# Varying a minibinder against an ArsR family regulator

The target is an ArsR family transcriptional regulator from Hyphomicrobiales.

Target sequence: MKDCIQPPSHDDDRLARQLAALAHPARLHILRALACRRRSCCKDVVAKLPLAQSTVSQHLKVLADAGLVTVDRRRPHSHYQLDRRALDGLVGQLEGFVAACGTADAAADPLAEPKDTSLV

Starting binder: PRDWIAEAERIYDEAKELARRRGLPEELLDEFQGALDDFIWDVDDADDPEALFAEFKREFERFKRRARRA

Folding the sequences together gives this model.
Amino acid sequence: MKDCIQPPSHDDDRLARQLAALAHPARLHILRALACRRRSCCKDVVAKLPLAQSTVSQHLKVLADAGLVTVDRRRPHSHYQLDRRALDGLVGQLEGFVAACGTADAAADPLAEPKDTSLV
Amino acid sequence: PRDWIAEAERIYDEAKELARRRGLPEELLDEFQGALDDFIWDVDDADDPEALFAEFKREFERFKRRARRA
């Protein structure tokens, strides 16, 4: 039976950063708004949401720092694009994480020694 | 500690109000919006946020000068 505790990895760190970036309703709404167009400026996103310009800009920075959005910085408007490959990768990493969490159930190995505190 | 984004938001609110009151061309406020977005993008990672904010305030002075000409 393989060790159930995995050492920390870059994949787990990236997964955590990307999940943290998604853990806000406004950022999910922003990603949906970006999905409707190939490229959007902050003003385009603001027009679709009940949020101030500065709030949308801050959320876009968080999403870009997590690698979920790419930015072309320019005046008068920077342009933002949903990174669909990054989202697909995140789904795959989350699926892999969940599958690893299920190995204890699928590996109901009769040789495994349960940690039994209830018989005490 | 200073809340740079709140300070920039107050300046931007002044610019929006000036644009509304004077009926300024949309392009003029759009250029200043770009300065706000750049400031917000850069400020948390800046080595010298005061210098970055001073640049933003110079953009606001430029906006006001252009508003007087509009």
């Amino acid at each position: 039976m393989k060790d159930c505790i995995q050492p920390p990895s870059h994949d787990d760190d990236r997964l955590a950063r990307q999940l943290a970036a998604l853990a806000h309703p406004a950022r999910l709404h922003i990603l949906r708004a970006l999905a409707c167009r190939r490229r959007s400026c902050c003003k385009d996103v603001v027009a679709k949401l009940p949020l101030a310009q500065s709030t949308v800009s801050q959320h876009l920075k968080v999403l870009a720092d997590a690698g979920l959005v790419t930015v072309d910085r320019r005046r008068p408007h920077s342009h933002y694009q949903l990174d669909r490959r990054a989202l697909d990768g995140l789904v795959g990493q989350l699926e892999g994480f969940v599958a690893a969490c299920g190995t204890a159930d699928a590996a109901a190995d009769p040789l495994a020694e349960p940690k039994d505190t209830s018989l005490v | 500690p200073r809340d740079w984004i709140a300070e920039a938001e107050r300046i931007y609110d002044e610019a929006k109000e000036l644009a509304r009151r004077r009926g300024l061309p949309e392009e003029l406020l759009d250029e200043f919006q770009g300065a706000l977005d750049d400031f917000i993008w850069d400020v948390d990672d800046a080595d010298d946020p005061e210098a970055l904010f001073a640049e933003f305030k110079r953009e606001f002075e430029r906006f006001k000068r252009r508003a007087r000409r509009a």

All structures and binding outcomes here are computed predictions, not laboratory measurements.

## Isoleucine 5 to valine

The binder's Ile5 rests against the target's Gln58. Does shortening it to valine matter?

The substitution is predicted to be tolerated, and the starting binder remains the working design. Val5 still reaches Gln58, so the extra carbon seems dispensable.

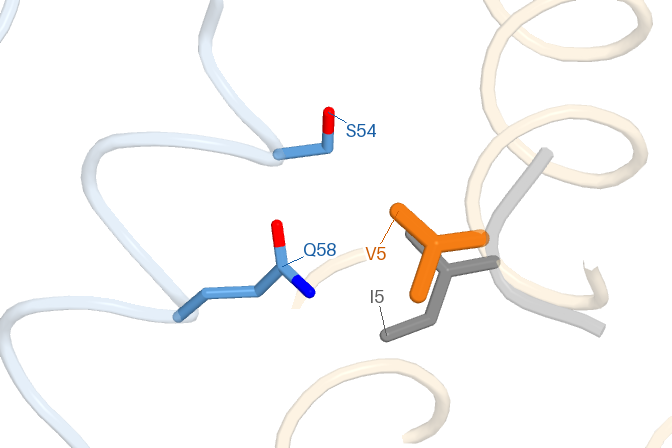
Isoleucine 5 (gray) to valine (orange), with target Ser54 and Gln58 in blue. The close-ups each come from a single predicted structure, whose polar contacts are dashed; the text follows the consensus of the predictions, so the two can differ.

## Tryptophan 41 to methionine

Binder Trp41 lies across target Leu60, Lys61, Ala64, Val71, Arg73 and Tyr80. How does methionine compare?

Predicted affinity rises, and this becomes the working design. Met41 keeps Leu60, Lys61 and Tyr80 and adds a backbone hydrogen bond to Lys61. Binder Asp38 trades its salt bridge with target Arg73 for a hydrogen bond to Ser78. A slimmer, flexible side chain may let the helix settle better.

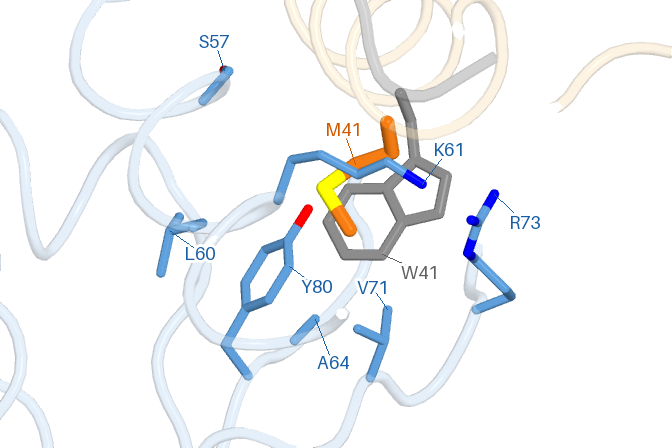
Tryptophan 41 to methionine, with target Leu60, Lys61 and Tyr80.

## Aspartate 37 to methionine, isoleucine 40 to valine

Binder Asp37 touches target Cys42 and hydrogen-bonds to Gln53 and Ser57, while binder Ile40 meets Ser54, Ser57 and Gln58. What follows from methionine and valine, respectively?

The result is a large predicted loss, with no reliable binding arrangement. This variant cannot separate the two effects.

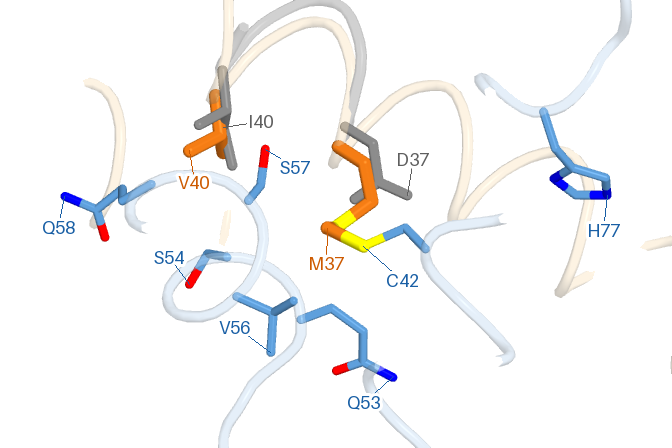
Aspartate 37 to methionine and isoleucine 40 to valine, with target Gln53, Ser54 and Ser57.

## Aspartate 37 to methionine

What if only Asp37, the partner of target Gln53 and Ser57, becomes methionine?

Predicted affinity again falls sharply, and the binder's placement is uncertain. This substitution suffices to harm the current working design, perhaps because nothing offsets the lost hydrogen bonds.

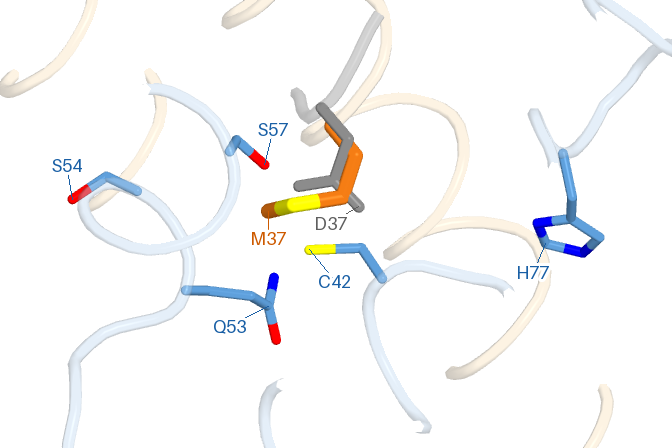
Aspartate 37 to methionine, with target Cys42, Gln53 and Ser57.

## Glycine 34 to serine, aspartate 37 to methionine

Binder Gly34 only grazes target Pro76 and His77. What happens when serine there accompanies methionine in place of the hydrogen-bonding Asp37?

The predicted gain is large, and both substitutions are kept. Ser34 hydrogen-bonds to the backbone of target Ser78. Met37 nestles against target Cys42, Val46, Val56 and Ser57, with a backbone hydrogen bond to Ser57. Since methionine alone is damaging, serine makes the difference, possibly by anchoring the helix where methionine can reach this hydrophobic patch. Serine alone is untested.

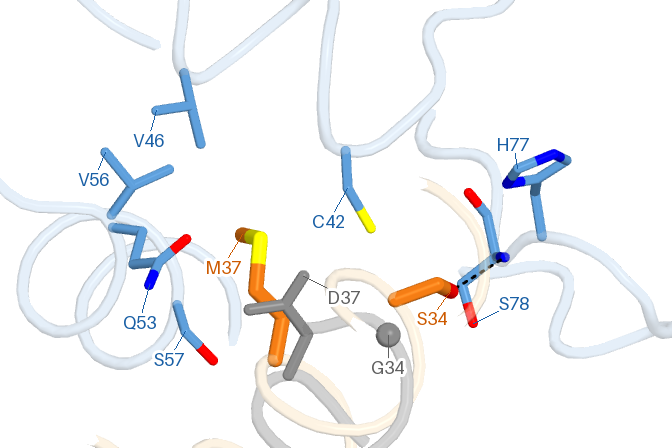
Glycine 34 to serine and aspartate 37 to methionine, with target Cys42, Val46, Val56 and Ser78.

## Glutamate 9 to arginine, arginine 62 to serine

Binder Glu9 hydrogen-bonds to target Gln53, and binder Arg62 sits near the target's similarly charged Arg75. How do arginine at 9 and serine at 62 fare?

The pair is predicted to be very damaging, and no dependable complex emerges. Disruption at position 9 may outweigh any relief of repulsion, though neither substitution is isolated.

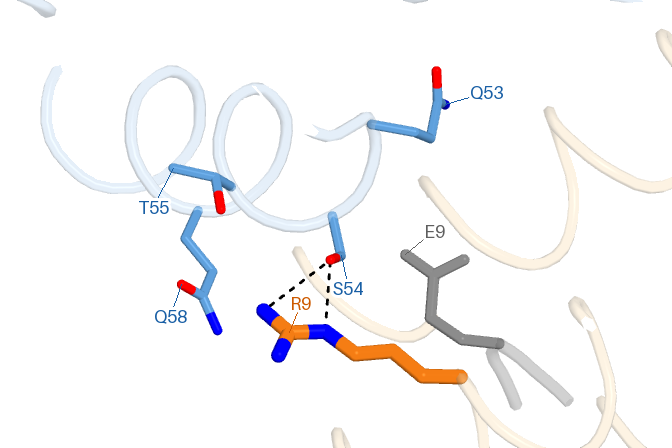
Glutamate 9 to arginine, with target Gln53 and Ser54.

## Isoleucine 40 to valine

Binder Ile40 now contacts target Ser54 and Ser57. What does valine alone do?

Predicted affinity holds about level, so the working design stands. Val40 touches both serines and Gln58, suggesting that a smaller branched side chain is enough.

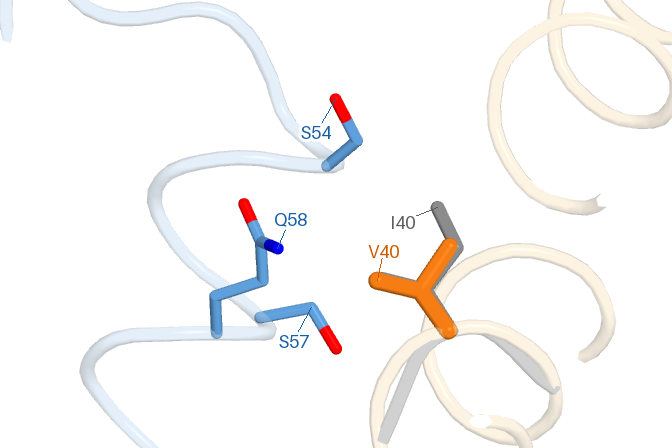
Isoleucine 40 to valine, with target Ser54, Ser57 and Gln58.

## Tyrosine 12 to asparagine, serine 34 to valine

Binder Tyr12 leans on target Gln53, and binder Ser34 bonds to the Ser78 backbone. What comes of asparagine at 12 and valine at 34?

The predicted effect is strongly negative, leaving the docking unresolved. Valine lacks serine's hydroxyl and asparagine lacks tyrosine's broad ring, so either could be responsible.

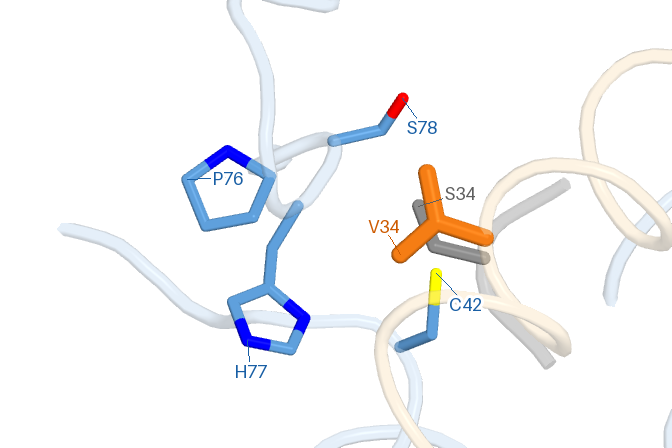
Serine 34 to valine, overlaid on the working design's pose, with target His77 and Ser78.

## Glutamate 9 to glutamine, aspartate 45 to lysine

Binder Glu9 bonds to target Gln53, while binder Asp45 forms a salt bridge with target Lys61 near Asp65. What if they become glutamine and lysine?

This variant is predicted to bind far more weakly and cannot be placed reliably. Lysine might suit Asp65, but turning attraction to Lys61 into repulsion plausibly costs more.

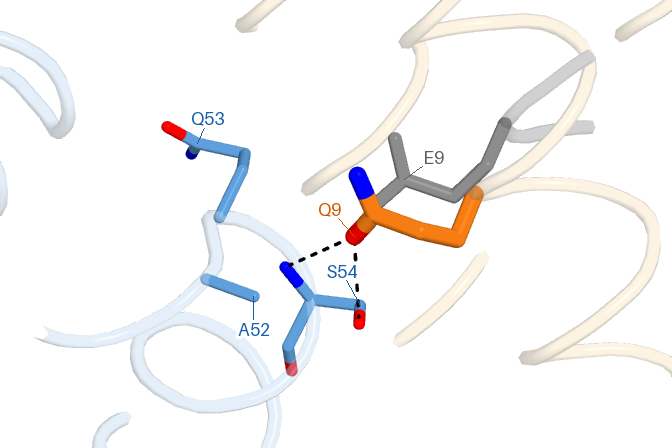
Glutamate 9 to glutamine, with target Ala52, Gln53 and Ser54.

## Glutamate 27 to histidine, glutamine 33 to lysine

Binder Glu27 brushes target His77, and binder Gln33 hydrogen-bonds to target Gln53. How do histidine and lysine serve in their places?

Predicted affinity falls steeply. His27 has no consistent partner, Lys33 merely skims target Ala47, and Gln53 loses its bonds from binder positions 9 and 33. Disturbing that polar network is a likely cause.

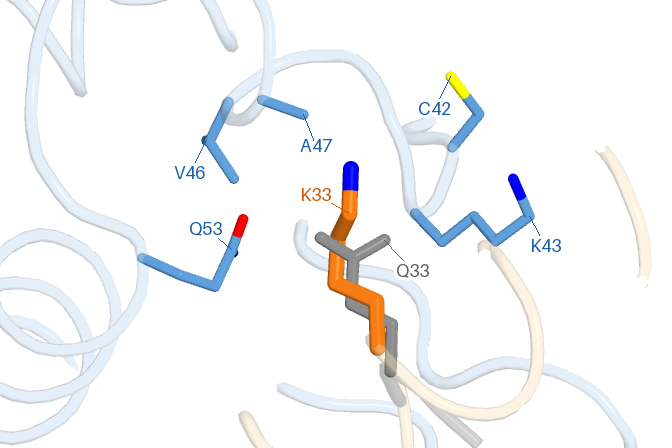
Glutamine 33 to lysine, with target Lys43, Ala47 and Gln53.

## Isoleucine 40 to valine, aspartate 44 to leucine

Binder Ile40 lies against target Ser54 and Ser57, whereas binder Asp44 hardly reaches Gln58. What do valine at 40 and leucine at 44 bring?

The pair is predicted to be advantageous and enters the working design. Val40 keeps both serines, and Leu44 packs against target Gln58 and Lys61. Valine alone changes little, so leucine probably supplies the gain by covering the nonpolar stems of those side chains.

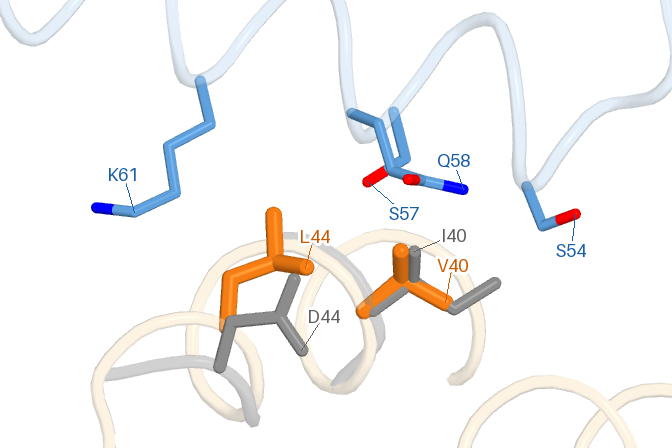
Isoleucine 40 to valine and aspartate 44 to leucine, with target Ser54, Ser57, Gln58 and Lys61.

## Aspartate 30 to asparagine, aspartate 38 to phenylalanine

Binder Asp30 makes a salt bridge with target Lys43, and binder Asp38 touches Arg73 and bonds to Ser78. What is the effect of asparagine and phenylalanine, respectively?

A large predicted loss follows, without a trustworthy binding geometry. Removing acids beside basic target residues may be responsible, as may phenylalanine's bulk.

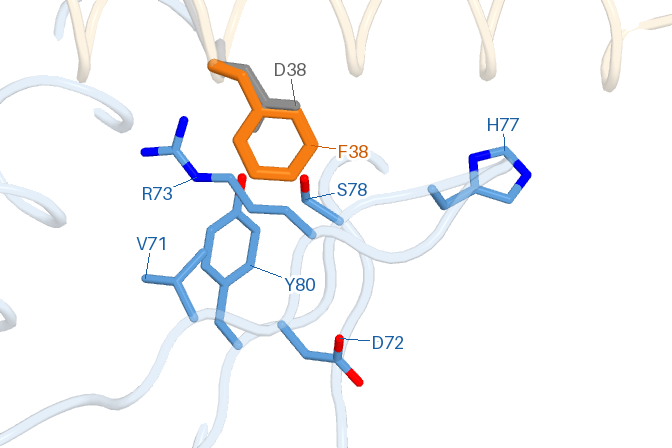
Aspartate 38 to phenylalanine, overlaid on the working design's pose, with target Arg73, Ser78 and Tyr80.

## Glutamate 9 to glutamine

Binder Glu9 now hydrogen-bonds to target Gln53 and Ser54. How does glutamine do on its own?

It is predicted to be tolerated, and the working design keeps glutamate. Gln9 retains the bonds to Ser54, so the charge seems unnecessary. This points toward Lys45 in the earlier pairing, although the working design has since changed.

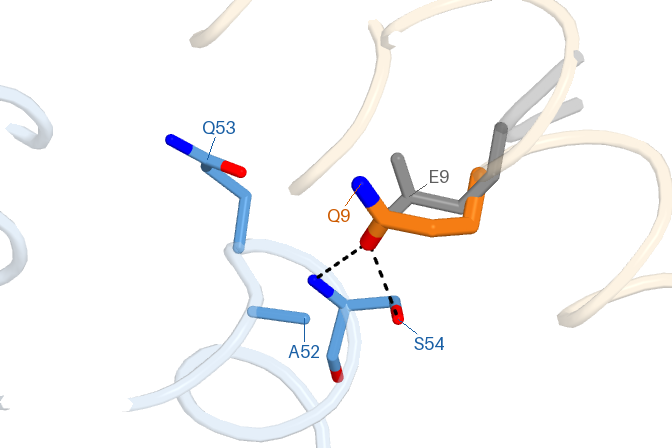
Glutamate 9 to glutamine, beside target Gln53 and Ser54.

## Glutamate 9 to glutamine, glutamine 33 to arginine

Binder Gln33 touches target Cys42 and, like Glu9, bonds to Gln53. What if arginine at 33 joins glutamine at 9?

Predicted affinity falls a long way, and no convincing complex forms. With Gln9 tolerated alone, Arg33 is the likely cause. As with lysine there, a long positive side chain may fit poorly near target Lys43.

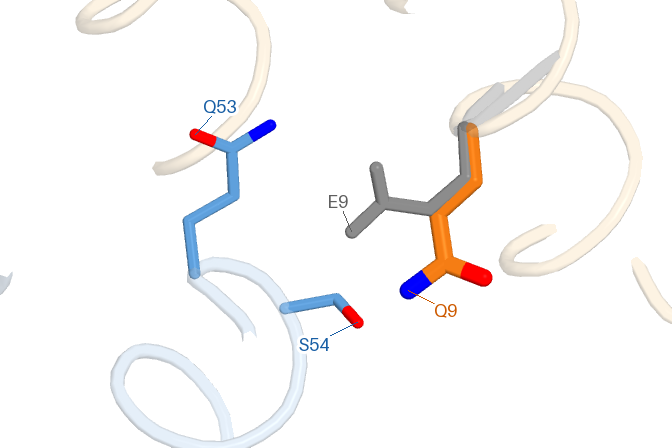
Glutamate 9 to glutamine, overlaid on the working design's pose, with target Gln53 and Ser54.

## Methionine 37 to glutamine, methionine 41 to tyrosine

Binder Met37 contacts target Cys42, Val46, Gln53, Val56 and Ser57, and binder Met41 contacts Ser57, Leu60 and Lys61. How do glutamine at 37 and tyrosine at 41 compare?

The predicted effect is sharply negative. Gln37 bonds to the Gln53 backbone but loses both valines, while Tyr41 reaches Ala64 and Tyr80, as tryptophan does in the starting binder. Lost hydrophobic packing and renewed bulk could each contribute.

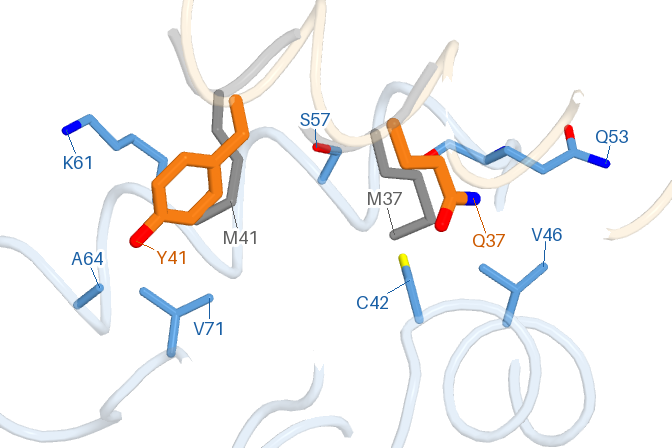
Methionine 37 to glutamine and methionine 41 to tyrosine, with target Val46, Gln53, Lys61 and Ala64.

## Serine 34 to tyrosine, valine 40 to tyrosine

Binder Ser34 bonds to the target's Ser78 backbone, and binder Val40 sits on Ser54 and Ser57. What happens with tyrosine at both?

The variant is predicted to bind much more weakly. Tyr34 touches target Cys41, Cys42 and His77 but lacks the Ser78 bond. Tyr40 adds target Gln53, while binder Glu9 loses its bond there. The rings may crowd a closely fitting helix.

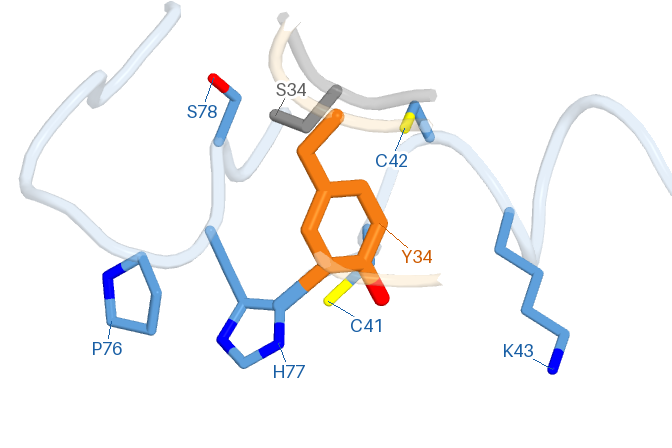
Serine 34 to tyrosine, with target Cys41, Cys42, His77 and Ser78.

## What this target wants from a binder

The best design carries Ser34, Met37, Val40, Met41 and Leu44, and is predicted to bind far more tightly than the start.

Final binder: PRDWIAEAERIYDEAKELARRRGLPEELLDEFQSALMDFVMDVLDADDPEALFAEFKREFERFKRRARRA

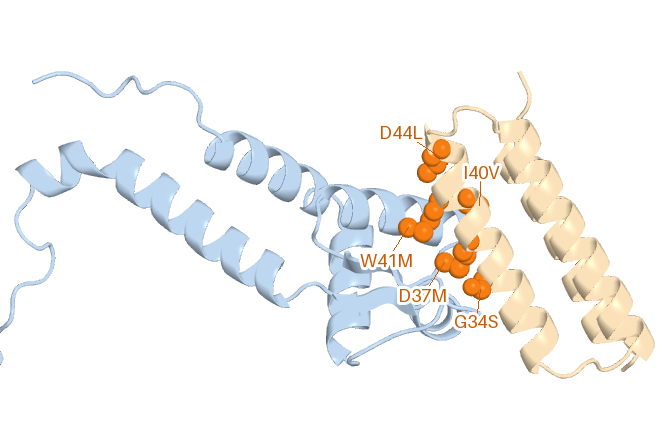
The final complex, with the target pale blue, the binder pale orange and side chains that differ from the start as orange spheres.

The binder's second helix carries most of the interface. The predictions favor a small hydrogen-bonding serine at 34 together with methionine at 37, which reaches target Val46 and Val56. They also favor flexible methionine over tryptophan at 41 and leucine at 44, against target Gln58 and Lys61. Position 40 accepts isoleucine or valine.

Around this core, the favored design keeps polar partners: Gln33 for target Gln53, glutamate at 9 for Ser54 (glutamine also serves), and acids at 30, 38 and 45 facing target Lys43, Arg73 and Lys61.

The predictions argue against methionine at 37 while 34 remains glycine. On the less certain evidence of paired substitutions, they also discourage positive charges at 9, 33 or 45, larger residues at 34, aromatic rings at 38, 40 or 41, and glutamine at 37.